Designing a minibinder against a Pseudomonas acetyltransferase

The binder covers a surface of a Pseudomonas acetyltransferase where strands rich in charged side chains meet helices and loops bearing leucines and a tryptophan. Every structure and binding outcome described here is a computational prediction, not a measurement.

Target sequence: MTTPARWQPADDAEGLPFARALTRRTMTPYYTRYELLWRDEDYDAGWSWRENYLLMGPDGPLGYISLTQDPRALYIREFHLIDTARRQGQGTAALKEAFELAARRGLSAVRLTVFKANPAQRLYERQGFAVVGEDGCFWRMERNVETTVSGDRIGTRTAWRAG

Starting binder, 84 residues: MYEYTEDEAAIIRLYLDWEKSGDEEIFEEIIAELKESRKSSGFGGVNIVLSLLRGNKEEKLKKFLKEMFSDTAEEFLKQEKAAQ

Predicted structure:
Amino acid sequence: MTTPARWQPADDAEGLPFARALTRRTMTPYYTRYELLWRDEDYDAGWSWRENYLLMGPDGPLGYISLTQDPRALYIREFHLIDTARRQGQGTAALKEAFELAARRGLSAVRLTVFKANPAQRLYERQGFAVVGEDGCFWRMERNVETTVSGDRIGTRTAWRAG
Amino acid sequence: MYEYTEDEAAIIRLYLDWEKSGDEEIFEEIIAELKESRKSSGFGGVNIVLSLLRGNKEEKLKKFLKEMFSDTAEEFLKQEKAAQ
């Protein structure tokens, strides 16, 4: 059991190169599978309009998370851990922080998409996300942000009955 | 029930029009709107669309758009009908 990573705003000088390399490495199998072209320029353009955080451990970054939002929802656009940080509760801890952030911002939901082949779907389901649609090779997933006043209890009312 | 954003709904309606007509101008508008609304839509696959566009893979791109939107468009229409 390890201490949850601390969220640190990621800068372009050190954060961007780390996040880009981690994402390219993690997503290469999917890009290969679907005959897609990875371009650093496309990744960097997306980075520029997102909220980016390093997930910091005691010895350096364990991963990163990239977010956007609209009036209703917080969107997890990228979320990756280095191999040695996986399956040690860091994914669960980061998602709990994202739900708490969404609640503090008054948002109603957290949304993401995930490749259907990606085992991370299991983590999202355990954390209360439900599949709410599909976009080709992606599942579209959502978890409602349950707020009673004082907000510590997560209700069992998830939107898992997506069509 | 998934609540589509205004940008998502507009793009789905363009897709439905394109599915019926095959109109190249509507196809180009779908691509333009996917680019312009990247911050405000939750569609999976926008990066794939942009990758195929940049690779000049028009036939693969059209096939991918159909795969990307067919289930979403069907669900969107069900929700529209249920709201009547």

Each design mutates the template, meaning the best binder so far, which is initially the starting sequence. Mutations always refer to the binder.

Problem 1. What does F43L do in the loop before helix 3? Solution. Computed binding goes down. Phe43 rests against target Arg140, whereas leucine only grazes it, Thr113 and Asp135. A flat aromatic ring probably suits arginine's planar end better.

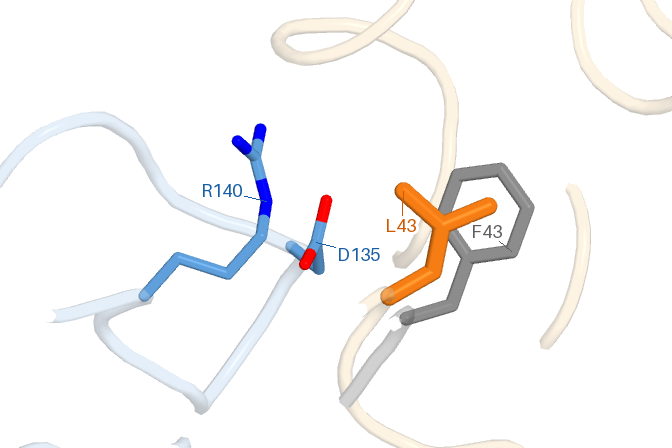
F43L, with the old side chain gray, the new one orange, and target Asp135 and Arg140 blue. Throughout, dashed lines are the polar contacts of just the one model drawn; the description keeps to bonds found in a majority of the models.

Problem 2. How does G44M fare in the same loop? Solution. Predicted affinity is much lower. Methionine reaches target Arg77, Thr113 and Phe138, but glycine's backbone hydrogen bond to target Asp135 disappears. The loop may need glycine's small size or flexibility.

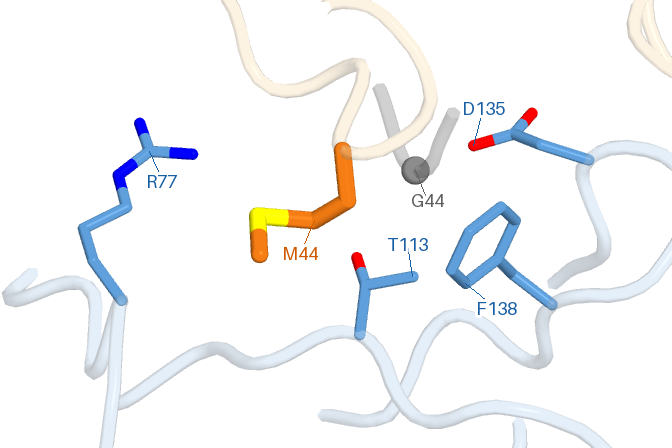
G44M with target Arg77, Thr113, Asp135 and Phe138.

Problem 3. What follows from E3W, near the N-terminus? Solution. It is expected to reduce affinity sharply. Tryptophan touches several target strand residues but gives up the salt bridge to target Arg72, and binder Tyr2 loses target Arg111 and Val132. The bulky ring apparently displaces its neighbor.

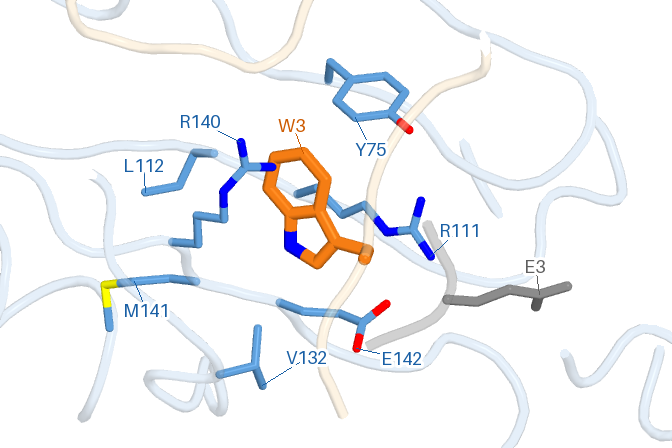
E3W with target residues including Tyr75, Arg111, Arg140 and Glu142.

Problem 4. How does M68I in helix 4 compare with the template? Solution. It underperforms badly in silico. Met68 only brushes target Glu134, Asp135 and Gly136, and the mutant cannot be placed reliably on the target, so contacts leave the loss unexplained.

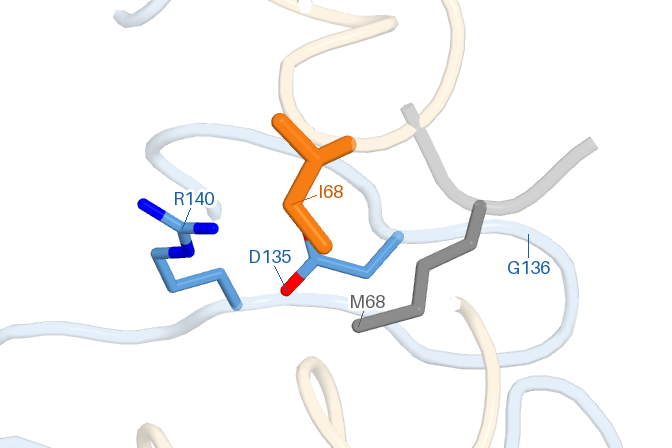
M68I laid onto the template's pose, with target Asp135, Gly136 and Arg140.

Problem 5. What is the effect of Y2E? Solution. Computed binding drops steeply, and the binding mode becomes uncertain. Tyr2 hydrogen-bonds to target Arg111 and lies against it, Val132 and Arg140. A complementary charge seems to be no substitute for that ring.

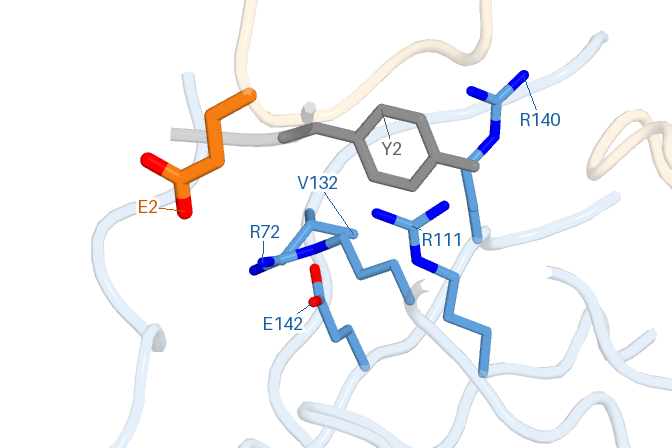
Y2E laid onto the template's pose, with target residues including Arg111, Val132 and Arg140.

Problem 6. What does G55Q do in helix 3? Solution. Predicted affinity is higher, and this design becomes the template. Glycine has no stable contact, while glutamine leans on target Leu37. Binder Lys39 also gains a backbone hydrogen bond to target Thr68. Replacing glycine may additionally steady the helix.

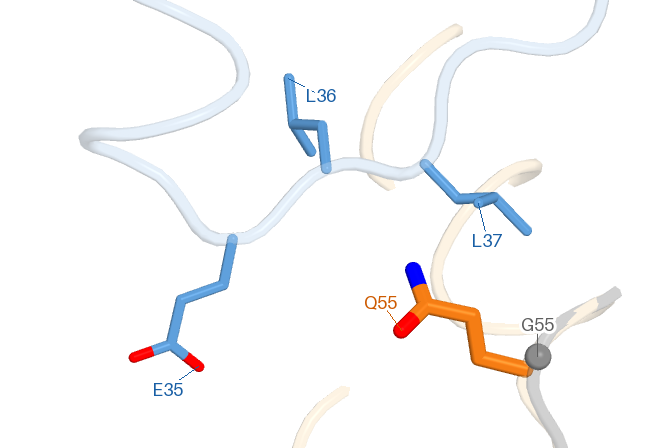
G55Q with target Glu35, Leu36 and Leu37.

Problem 7. How does E3W/N47S/M68K fare? Solution. Computed binding goes far down. Lys68 forms a salt bridge with target Asp135, and Ser47 skims target Tyr31, but binder Glu67 and Thr72 lose hydrogen bonds. Trp3 again forfeits target Arg72, making it a suspect given design 3.

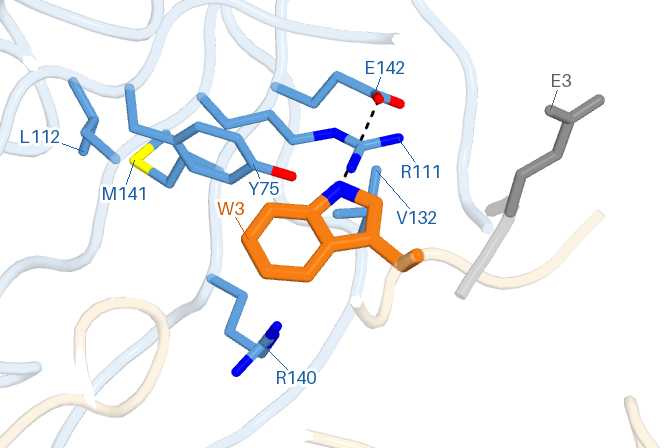
E3W with target residues including Arg111, Val132 and Arg140.

Problem 8. What happens with Y2A/E3K/K39D? Solution. The combination is expected to reduce affinity greatly. Asp39 pairs with target Arg50, but Ala2 lacks tyrosine's contacts, Lys3 cannot bridge to target Arg72, and binder Arg38 releases target Trp49 and Arg77. The N-terminal losses probably contribute, though no mutation is isolated.

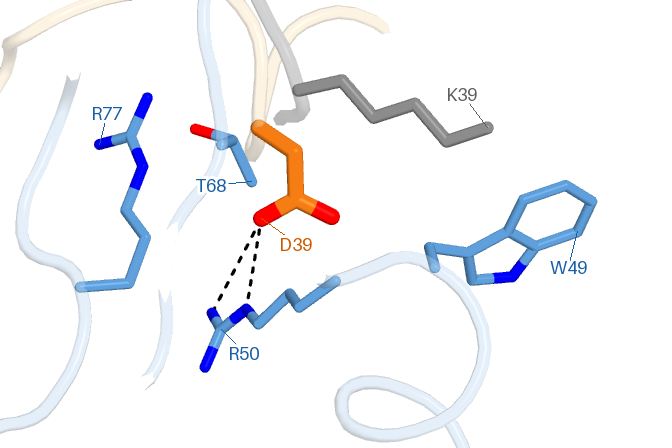
K39D with target Trp49, Arg50, Thr68 and Arg77.

Problem 9. What does N47D do in helix 3? Solution. Predicted affinity is about the same, so the template stays. Asn47 has no regular partner. Aspartate sits near the like-charged target Glu78, a cost perhaps offset by binder Leu52 meeting target Leu36.

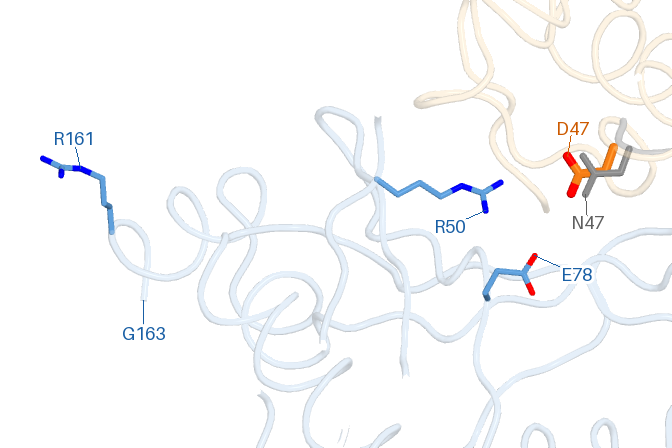
N47D with target Arg50, Glu78, Arg161 and Gly163.

Problem 10. What about N47E? Solution. Computed binding holds level, and the mutation is not kept. The longer acid forms a salt bridge with target Arg50, which may only repay the cost of stripping water from both charges.

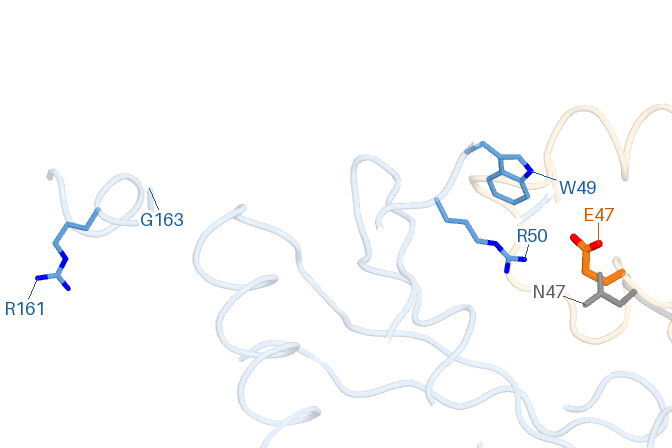
N47E with target Trp49, Arg50, Arg161 and Gly163.

Problem 11. How does E67H/M68I/E75Q in helix 4 compare? Solution. It outperforms the template in silico and replaces it. His67 trades a backbone hydrogen bond with target Gly136 for packing against Gly136 and Cys137 and a bond to the latter's backbone. Ile68 settles against target Asp135, and Gln75, previously an idle glutamate, bonds to the target's Val132 backbone. Removing two acids near target Glu134 and Asp135 may also help. M68I alone fares badly, so its effect seems to depend on context.

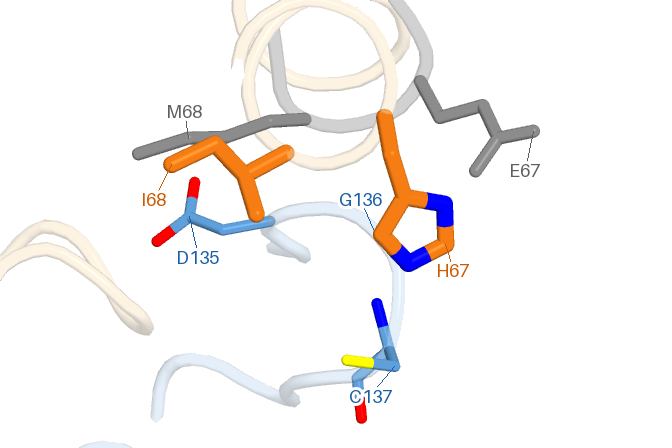
E67H and M68I with target Asp135, Gly136 and Cys137.

Problem 12. What follows from F43S? Solution. Predicted affinity is far lower. Serine loses the ring's contact with target Arg140, and binder Arg38 and Lys39 lose backbone hydrogen bonds to target Arg77 and Thr68, respectively. Together with F43L, this suggests that phenylalanine helps position the loop.

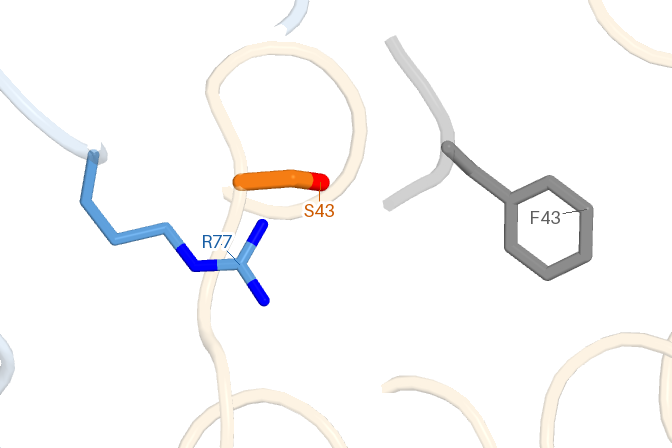
F43S, with the old binder laid onto the new pose, beside target Arg77.

Problem 13. What does S40T do in that loop? Solution. Computed binding is essentially unchanged, and Ser40 stays. Threonine's extra methyl group turns a glancing contact with target Asp70 into a closer one, apparently too little to matter.

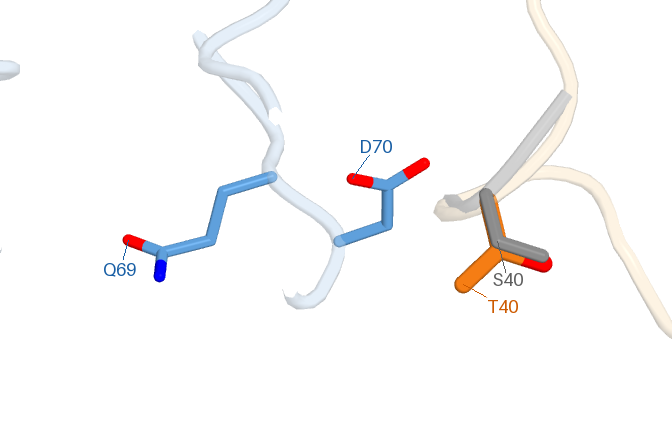
S40T with target Gln69 and Asp70.

Problem 14. How does I48V/I68Y/D71A fare across helices 3 and 4? Solution. It underperforms in silico. Val48 still meets target Leu36, Tyr68 adds contacts with target Phe138 and Gly136, and Ala71 removes a like charge beside target Glu134. However, binder Gly44 and Ser51 lose hydrogen bonds to target Asp135 and Asp42, respectively. These losses may outweigh the gains, but no single mutation can be blamed.

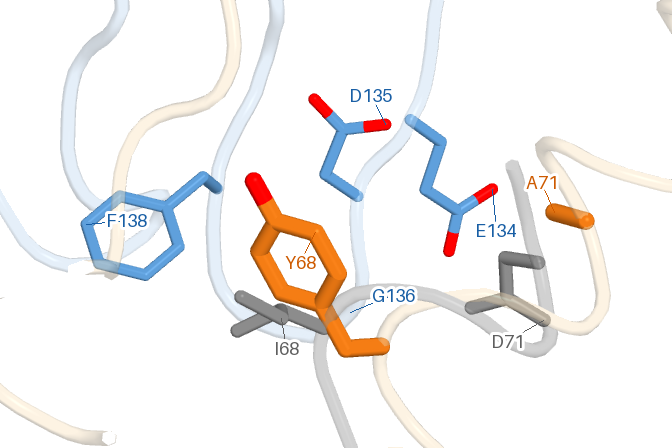
I68Y and D71A with target Glu134, Asp135, Gly136 and Phe138.

Problem 15. What is the effect of Y4Q/K39R/D71K? Solution. Computed binding falls sharply. Gln4, in the N-terminal loop, scarcely reaches target Arg72. Arg39 keeps lysine's backbone bonds but not its packing against target Thr68, and Lys71 touches target Glu134 without the former repulsion. These modest changes do not explain so large a drop.

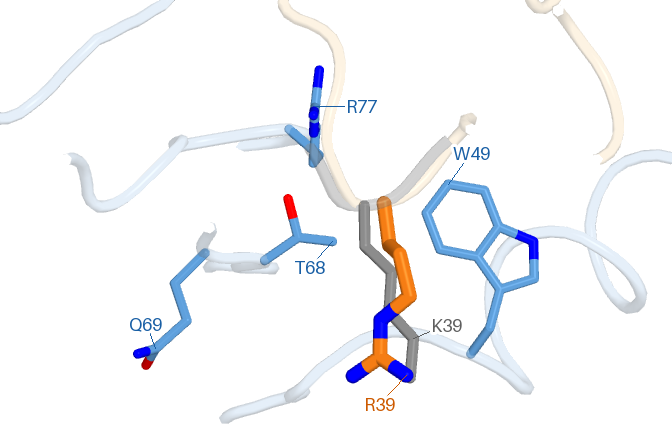
K39R with target Trp49, Thr68, Gln69 and Arg77.

Problem 16. What does the loop mutation S41V do? Solution. It is expected to enhance affinity and joins the template. Both residues make the same backbone hydrogen bond to target Arg77. Elsewhere, binder Arg54 and Gln55 gain hydrogen bonds to target Asp42, while binder Tyr2 and Glu8 lose polar links to target Arg140. Local contacts offer no explanation, though valine's preference for an extended backbone might help shape the loop.

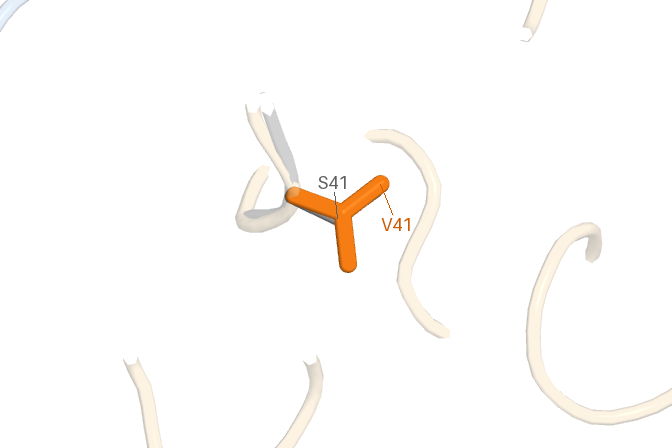
S41V, with no target residue near enough to be drawn.

Problem 17. What happens with K39P? Solution. Predicted affinity is lower, so Lys39 stays. Proline keeps the backbone bond to target Arg77 but loses the one to Thr68, along with packing against Thr68 and Trp49. Its compact ring and missing amide hydrogen plausibly account for this.

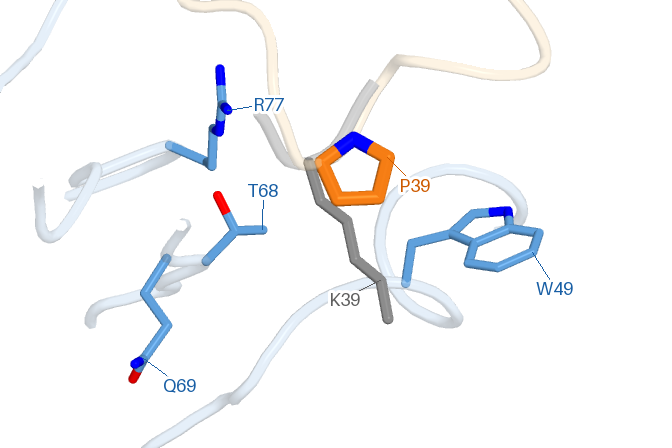
K39P with target Trp49, Thr68, Gln69 and Arg77.

The best binder overall is design 16, carrying S41V/G55Q/E67H/M68I/E75Q. Its interface is modelled with confidence, and its predicted affinity is far higher than the starting binder's.

Final sequence: MYEYTEDEAAIIRLYLDWEKSGDEEIFEEIIAELKESRKSVGFGGVNIVLSLLRQNKEEKLKKFLKHIFSDTAEQFLKQEKAAQ

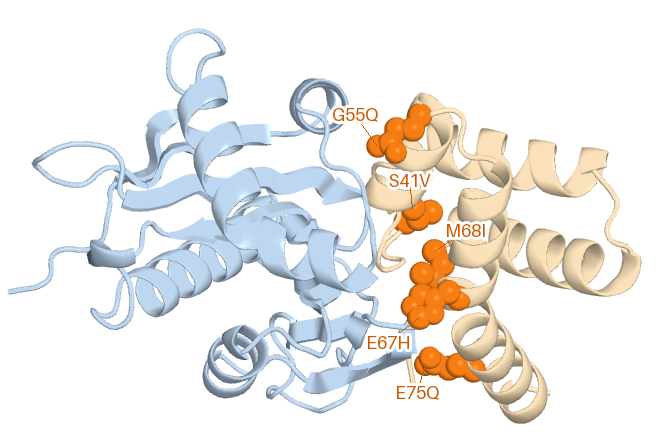
The final complex, with the target pale blue, the binder pale orange and side chains that differ from the start as orange spheres.

At the binder's N-terminus, the predictions favor aromatic Tyr2 against target Arg111, Val132 and Arg140, and acidic Glu3 beside target Arg72. In the central loop, they favor a backbone that can hydrogen-bond to target Thr68, Arg77 and Asp135, with long Lys39, branched Val41, aromatic Phe43 and tiny Gly44.

Along helix 3, the favored binder places hydrophobic Ile48 on target Leu36, basic Arg54 by target Asp42, and Gln55 on target Leu37. Along helix 4, His67, Ile68 and Gln75 are favored as a set, facing the target from Val132 to Phe138. Binder position 40 tolerates threonine and position 47 either acid, without predicted gain.

The predictions argue against removing the rings at binder positions 2 and 43, adding bulk at 3 or 44, and placing proline at 39. A new salt bridge or extra packing does not by itself ensure higher computed binding, especially when existing contacts are lost to make it.